Designing a nanobody against phosphoglycolate phosphatase

The target is phosphoglycolate phosphatase from a Leptospiraceae bacterium.

Target sequence: MDKIRLLAFDVDGTLFSTENIIAGTYQSAIRRFSESSGENILVPSKEAIINEIGKPVKTIFRNLLPDISEEERDIISRSVLHILCEKIENGEGHYYEGIQETIEGLNQAGFIICAASNGRYPYIESVLKTAGVFSYFDSLVTLDYEKIHQKGEILNVYKQEYRLTSKEILMIGDRASDREAADFAETYFLYCEYGHANPGEVTRYDWKVDSLLGMLGLFGLR

Starting nanobody, numbered sequentially like the target: QVQLVESGGGLVQAGGSLRLSCAASGYLFFLYNVGWYRQAPGKERELVAGIESGSEQTYYADSVKGRFTISRDNAKNTVYLQMNSLKPEDTAVYYCAATFSKRRSFDYWGQGTQVTVSS

Structure prediction before any mutation:
């Protein structure tokens, strides 16, 4: 714990949840595209969309909309992102309690605070700005199809760019993919038990918390 | 580690245009915030324009707003400064600078390219 200098936060299920808005966002984007293109595209049910959430974005669209082109799917994908950001900026979605107090307290303690997320950059930026914590984040790195293919590579970017060892970095997340990222980069892992993990999904962690505010206690700041 | 090389400077008449390029030698350059600075003889280096990574939000010094445009092409690891309606006051060495952190000062600097605007 004493050697940790950089905190790499996942966003979904750790700081913010889109569970209550994501299916409707997909439906709105598909409906808007159908109307603007003049194509008669069947809008998937919320259940069908929910069953796809968590897969790579291109896979989700190929499964939901197999009968349109990849270019058309990419247009809809960008619309999903735009609508989602609008909803977040209008106060939709769910922030986990204590986000501002926790991030501010960690910043005041001198930690380098970064995001490490599979989400797209505009989404992450919208979440953090709307929460009023964006200015505390040193860097926001997300996946890139050509250059950054997995979350663990993000942690290695931080290791290199901040000239830190693996044991100076803490991955903070709620899913097995966050554990996997920490394993890949050989960092410590803080498990956020309050997030989206299924029962039994996360079985290894260096530390765990059951709330965001619990992190302040974990680091001896309360 | 990032290395930055500026190009596109030269001599131009007042009212003319130049396009500066900042080519980077880092596979993750797209993650860097980039600024163009200039330094005229006997003056301090000043920020001219900047572009953030991710958002690609741009910002400009008041003295160049409406005349200069910063842009980036992440596929080519290159940042551009389009300079239009050039004035003799724009004469300076122009430097490209980059930083990974949005909370830190620029860490990497090019060697500079001379821009001279004649009346």
């Amino acid at each position: 714990m004493d050697k940790i200098r950089l905190l790499a936060f996942d966003v979904d299920g750790t700081l913010f949840s889109t569970e209550n808005i994501i299916a409707g966002t997909y439906q709105s984007a598909i409906r808007r595209f159908s109307e603007s293109s003049g194509e008669n595209i069947l809008v998937p049910s919320k259940e069908a969309i929910i069953n796809e959430i968590g897969k790579p974005v291109k896979t989700i669209f190929r499964n939901l909309l197999p009968d349109i082109s990849e270019e058309e799917r990419d247009i809809i994908s960008r619309s999903v992102l735009h609508i989602l950001c609008e909803k977040i900026e209008n106060g939709e979605g769910h922030y986990y309690e204590g986000i501002q107090e926790t991030i501010e307290g960690l910043n005041q303690a001198g930690f380098i605070i970064c995001a490490a997320s599979n989400g797209r950059y505009p989404y992450i930026e919208s979440v953090l700005k709307t929460a009023g914590v964006f200015s505390y984040f040193d860097s926001l790195v997300t996946l890139d199809y050509e250059k950054i293919h997995q979350k663990g590579e993000i942690l290695n970017v931080y290791k290199q760019e901040y000239r830190l060892t693996s044991k100076e970095i803490l991955m903070i997340g709620d899913r097995a993919s966050d554990r996997e990222a920490a394993d890949f980069a050989e960092t410590y892992f803080l498990y956020c038990e309050y997030g989206h993990a299924n029962p039994g999904e996360v079985t290894r962690y260096d530390w765990k918390v059951d709330s965001l505010l619990g992190m302040l206690g974990l680091f001896g700041l309360r | 580690q990032v290395q930055l090389v500026e190009s596109g400077g030269g001599l131009v008449q007042a009212g003319g245009s130049l396009r500066l390029s900042c080519a980077a030698s880092g596979y993750l350059f797209f993650l860097y915030n980039v600024g163009w600075y200039r330094q005229a003889p006997g003056k301090e280096r000043e920020l001219v324009a900047g572009i953030e990574s991710g958002s690609e939000q741009t910002y400009y010094a008041d003295s160049v707003k409406g005349r200069f445009t910063i842009s980036r092409d992440n596929a080519k690891n290159t940042v551009y400064l389009q300079m239009n309606s050039l004035k003799p006051e724009d004469t300076a060495v122009y430097y490209c600078a980059a930083t990974f952190s949005k909370r830190r000062s620029f860490d990497y600097w090019g060697q500079g390219t001379q821009v001279t605007v004649s009346s």

All structures and binding effects here are computed predictions, not laboratory measurements.

What does Ser101→Gly do to the starting design, the first baseline? The binder's Ser101, in CDR3, hydrogen-bonds to the target's Asp138.

Result: Predicted affinity is essentially unchanged, and the baseline stays. Glycine only grazes Asp138, Ser139 and Tyr162, so the serine's hydrogen bond seems dispensable.

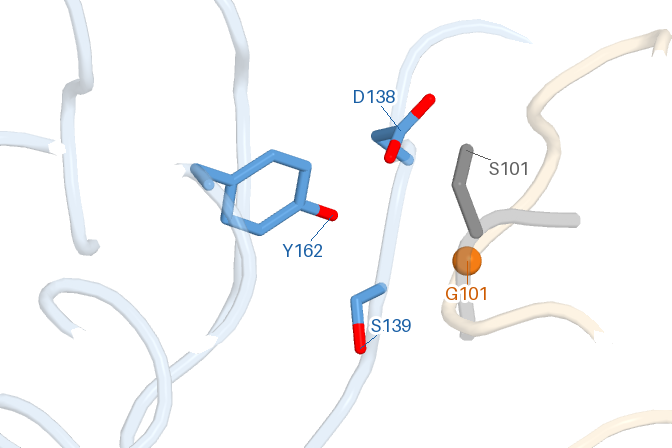
Ser101→Gly beside target Asp138, Ser139 and Tyr162, with the old side chain gray, the new one orange and target residues blue. In every panel, a dashed line is a polar contact in that particular model; the discussion ignores those that don't recur across predictions.

How does Tyr32→Trp + Phe100→Leu fare? In CDR1, Tyr32 hydrogen-bonds to target Glu161. In CDR3, Phe100 rests against target Ser139, Val141, Val157, Tyr158, Glu161 and Tyr162.

Result: The modelled interface deteriorates sharply, and the pair is dropped. The binder cannot be placed reliably, so its new contacts are unknown. Losing the hydroxyl at 32 or the ring at 100 could be responsible.

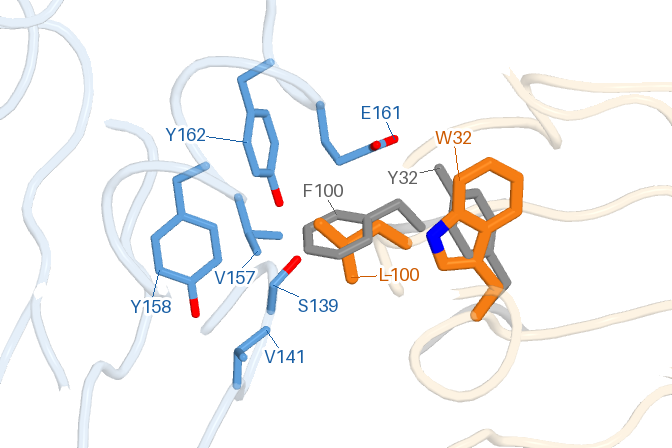
Tyr32→Trp + Phe100→Leu with target Val157, Tyr158, Glu161 and Tyr162.

What about Lys102→Arg? This CDR3 lysine lies against target Phe134 and Phe137 and hydrogen-bonds to their backbone, while its own backbone bonds to that of Asp138.

Result: Predicted affinity increases, making this the new baseline. Arginine keeps those hydrogen bonds and now rests on Phe134 and Asp138. Its broad guanidinium group may suit the backbone oxygens better than lysine's single amine.

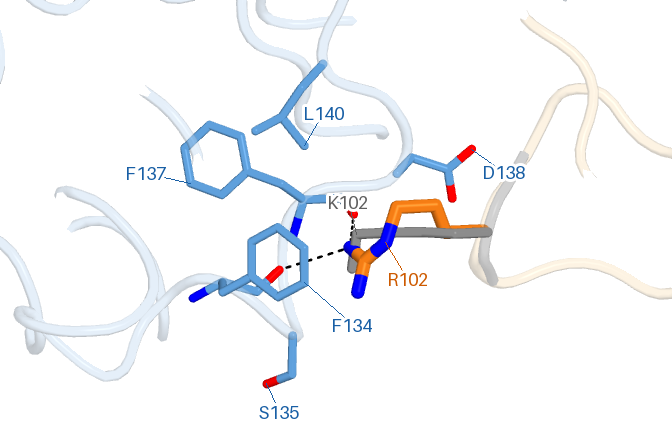
Lys102→Arg with target Phe134, Phe137 and Asp138.

What follows from Arg104→Tyr? The CDR3 arginine leans on target Tyr162.

Result: Predicted affinity decreases, so arginine stays. The tyrosine finds no lasting contact, and the binder's Arg103 loses its packing against target Tyr136. The change may unsettle the neighbouring part of the loop.

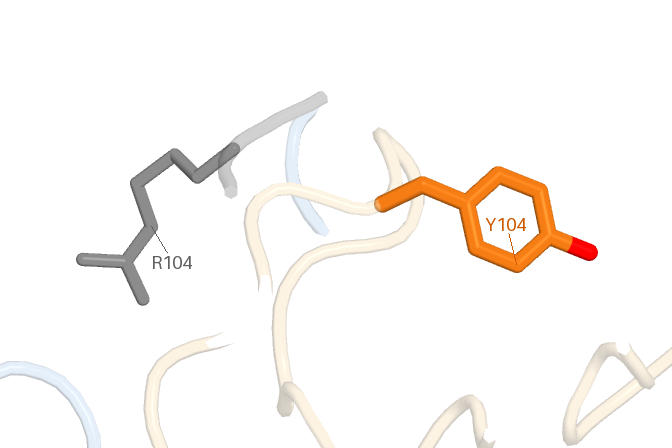
Arg104→Tyr, with the old binder laid onto the new pose and no target residue near enough to draw.

How does the target respond to Leu28→Tyr? In the baseline, this CDR1 leucine touches target Val157.

Result: The modelled interface improves, and the change is carried forward. Tyrosine reaches both Ile148 and Val157, although the binder's Phe100 loses touch with Val141. The larger ring probably covers this hydrophobic patch more fully.

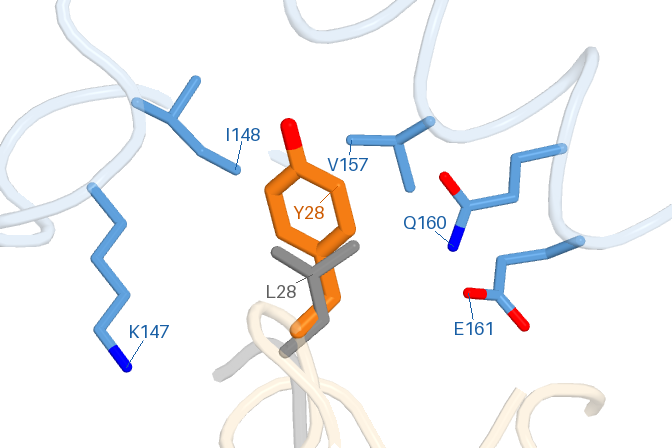
Leu28→Tyr with target Ile148 and Val157.

What happens with Leu31→Phe + Arg104→Lys? Leu31, in CDR1, sits against target Val141, and Arg104 against Tyr162.

Result: A large decrease in predicted affinity leaves the baseline as it was. Phe31 extends from Val141 to Tyr145 and Ile148, but the binder's Phe30 loses Ile148 and Lys104 makes no stable contact. Crowding in CDR1, the missing arginine, or both could be the cause.

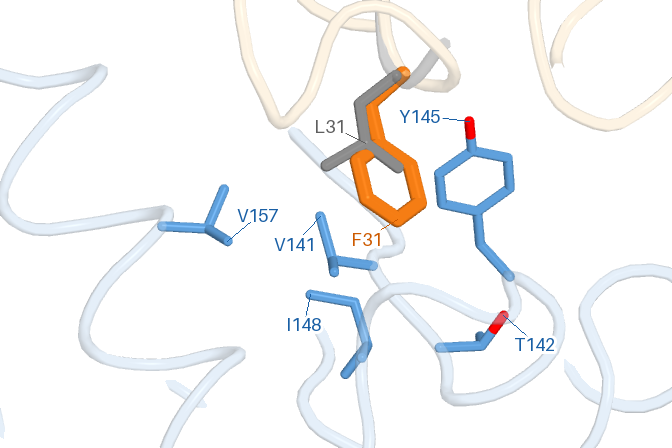
Leu31→Phe with target Val141, Tyr145 and Ile148.

Where does Tyr27→Phe + Gly54→Ser lead? Tyr27, in CDR1, lies along target Lys147 and makes a backbone hydrogen bond to it. Gly54, in CDR2, just brushes target Tyr121.

Result: The modelled interface deteriorates greatly, and neither change is kept. Ser54 meets Tyr121 and hydrogen-bonds to Tyr145, but Phe27 leaves Lys147 and the binder's Tyr28 loses Ile148. CDR1 may have shifted, though either change could be behind it.

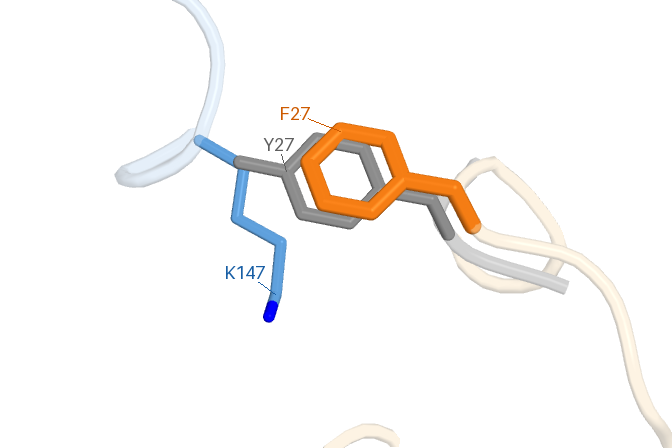
Tyr27→Phe with target Lys147.

What does Asn33→His + Thr99→Lys do? Neither Asn33 in CDR1 nor Thr99 in CDR3 has a persistent contact with the target.

Result: Predicted affinity increases, and both changes enter the baseline. Neither new residue engages the target, so contacts do not explain the gain. An effect on loop shape is possible, but neither change can be credited alone.

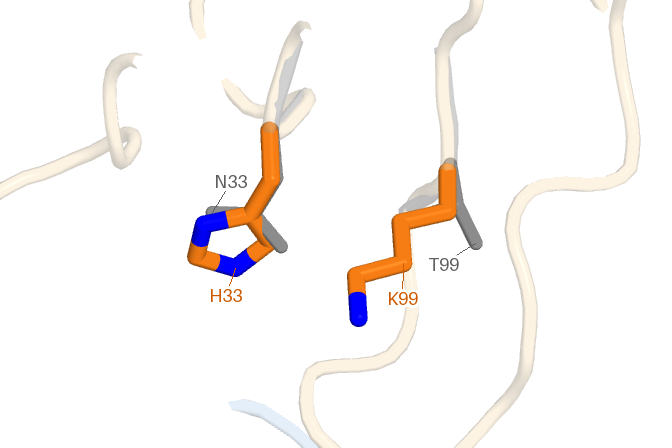
Asn33→His + Thr99→Lys, with no target residue near enough to draw.

And Val34→Leu? This CDR1 valine also stays clear of the target.

Result: The modelled interface holds steady, and valine remains. Leucine makes no lasting target contact either, and its extra bulk appears to be tolerated.

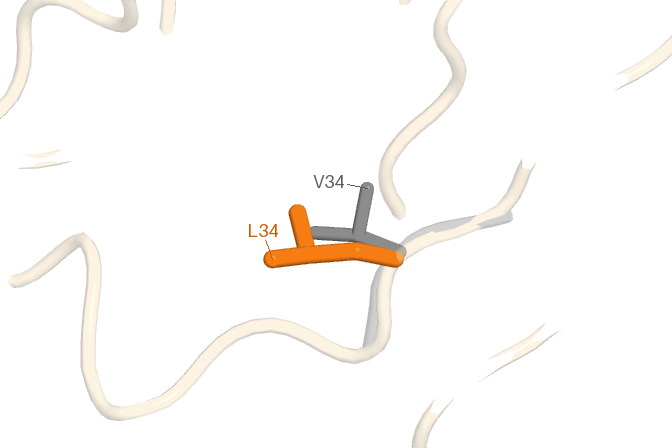
Val34→Leu, with no target residue near enough to draw.

What comes of Phe100→Tyr? The binder's ring now nestles among target Ser139, Val157, Tyr158, Glu161 and Tyr162.

Result: Predicted affinity decreases steeply, so phenylalanine stays. Tyrosine keeps those neighbours and adds a hydrogen bond to Ser139, yet contacts shift elsewhere: the binder's Tyr28 loses Ile148, Phe30 loses Asp144 and Arg103 loses Phe137. Fitting the hydroxyl into this site may displace the binder, costing more than the bond returns.

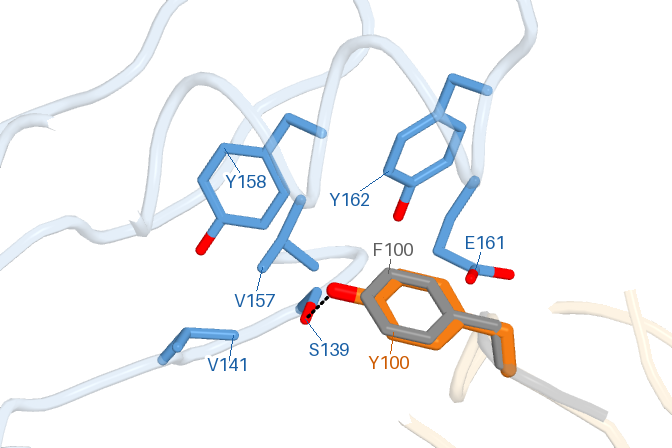
Phe100→Tyr with target Ser139, Val157, Tyr158, Glu161 and Tyr162.

How does Gln57→Arg + Asp107→Ser compare? Gln57, in CDR2, skims target Lys129, while the binder's Asp107, in CDR3, has no regular partner on the target.

Result: There is no clear change in predicted affinity, and the baseline stands. Arg57 forms a salt bridge with Glu125 but also sits near the positive Lys129, so attraction and repulsion may cancel. Ser107 remains uninvolved.

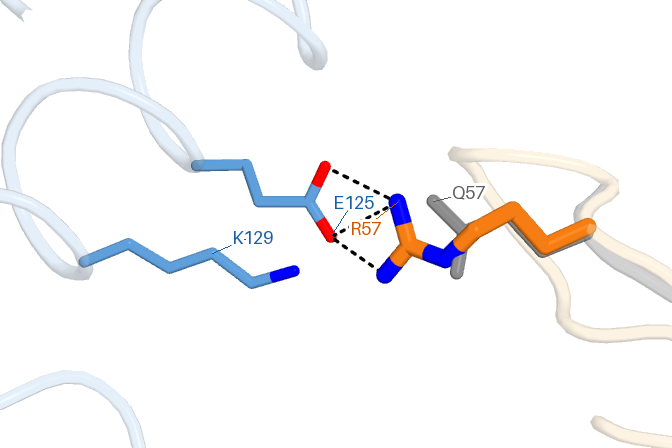
Gln57→Arg with target Glu125 and Lys129.

What is the effect of Ser53→Phe? This CDR2 serine makes only glancing contact with target Tyr121.

Result: The modelled interface is about as good as before, and the change is not adopted. The ring settles against Tyr121, and the binder's Glu52 no longer sits close to the like-charged Glu125. Both look helpful, which suggests this edge of the site contributes little.

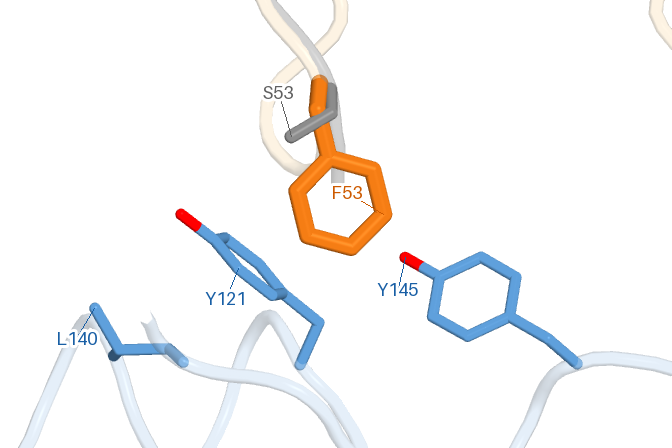
Ser53→Phe with target Tyr121, Leu140 and Tyr145.

How about Tyr27→Phe + Arg102→Lys? The binder's Tyr27 contacts target Lys147, and Arg102 engages Phe134, Phe137 and Asp138.

Result: Predicted affinity decreases markedly, and the pair is set aside. Phe27 again leaves Lys147. Lys102 keeps its bonds to the Phe134 and Phe137 backbone but loses Asp138, and the binder's Arg103 loosens its hold on Ser135 and Tyr136. This fits the earlier preference for arginine, though Phe27 may share the cost.

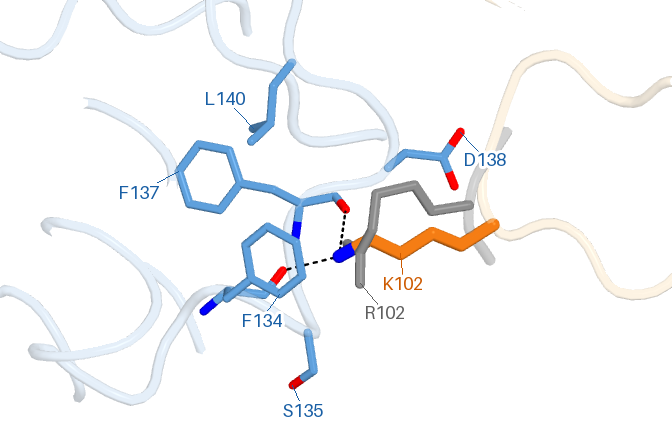
Arg102→Lys with target Phe134, Ser135, Phe137 and Asp138.

What does Tyr28→Leu + Ser53→Ile bring? The binder's Tyr28 spans target Ile148 and Val157, and Ser53 lightly touches Tyr121.

Result: The modelled interface deteriorates, so the baseline is retained. Ile53 rests on Tyr121, while Leu28 holds only Val157. Losing Ile148 is the likelier cause, given the earlier comparison at 28, but Ile53 is not tested alone.

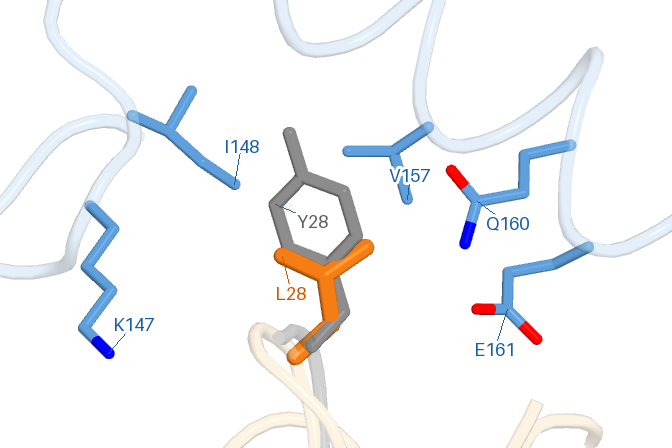
Tyr28→Leu with target Ile148 and Val157.

What happens with Gly54→Pro? The CDR2 glycine is at the very edge of contact with target Tyr121.

Result: Predicted affinity stays level, and glycine remains. Proline leans on Tyr121 and the Glu52 to Glu125 repulsion is relieved, again suggesting that little is to be gained here.

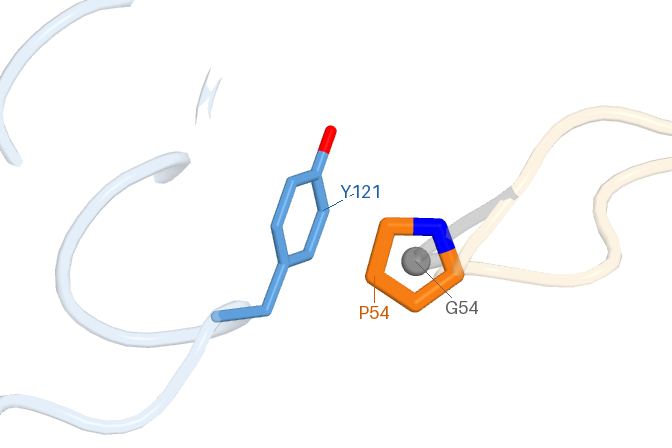
Gly54→Pro with target Tyr121.

How does Tyr27→Arg + Phe100→Trp turn out? The binder's Tyr27 lies along target Lys147, and Phe100 occupies the site around Val157, Tyr158 and Tyr162.

Result: Predicted affinity decreases, and both changes are discarded. Arg27 adds a hydrogen bond to the Lys147 backbone, and Trp100 reaches Val141 and hydrogen-bonds to Tyr162. However, the binder's Arg102 loses Asp138 and Arg103 loses Phe137. The bulkier ring may push CDR3 out of position, although the two changes cannot be separated.

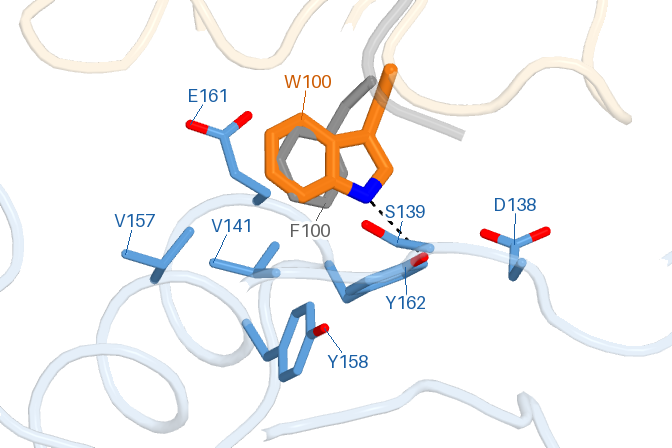
Phe100→Trp with target Asp138, Val141, Val157, Tyr158 and Tyr162.

What does Tyr27→Asp do? The CDR1 tyrosine has its packing and backbone hydrogen bond with target Lys147.

Result: The modelled interface neither improves nor deteriorates appreciably, and tyrosine stays. Aspartate hardly reaches Lys147. That contact therefore seems dispensable, and its loss alone probably does not explain the candidates carrying Phe27.

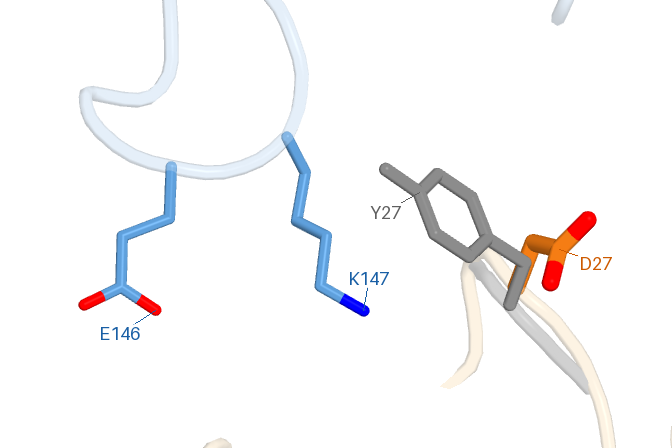
Tyr27→Asp with target Glu146 and Lys147.

The best design overall carries Leu28→Tyr + Asn33→His + Thr99→Lys + Lys102→Arg. Its predicted affinity is far higher than that of the starting design, and its interface is modelled with confidence.

Final sequence: QVQLVESGGGLVQAGGSLRLSCAASGYYFFLYHVGWYRQAPGKERELVAGIESGSEQTYYADSVKGRFTISRDNAKNTVYLQMNSLKPEDTAVYYCAAKFSRRRSFDYWGQGTQVTVSS

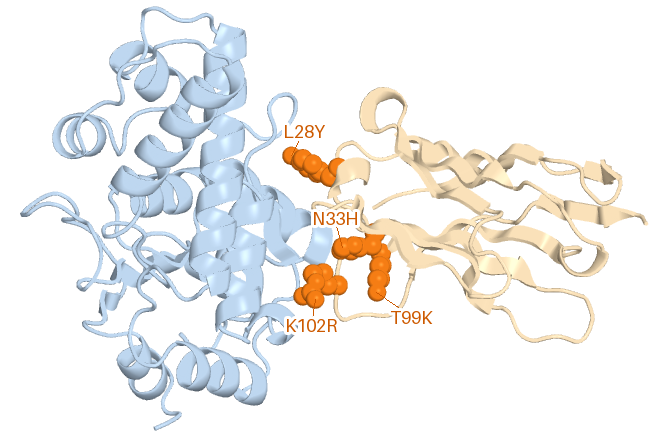
The final complex, with the target pale blue, the binder pale orange and the side chains that differ from the start as orange spheres.

Against this target, the predictions favor an interface carried by CDR3 and CDR1. In CDR3, they favor phenylalanine at 100, against target Val157, Tyr158 and Tyr162, and arginine at 102, bonded to the backbone of Phe134 and Phe137. Arg103, never varied, hydrogen-bonds to target Asn107 and the backbone of Ser135 and Tyr136. Arginine is also the preferred residue tried at 104.

In CDR1, they favor tyrosine at 28, covering target Ile148 and Val157. Alongside it, the binder's Phe30 meets Asp144, Lys147 and Ile148, Leu31 meets Val141, and Tyr32 bonds to Glu161. His33 and Lys99 are favored as a pair, for reasons the contacts do not reveal.

The predictions argue against tyrosine at 100 or 104. Leucine or tryptophan at 100 and phenylalanine at 27 or 31 also call for caution, though they appear only in combinations. Extra CDR2 contacts bring no predicted gain, and a new hydrogen bond appears to be a poor trade when existing packing is lost with it.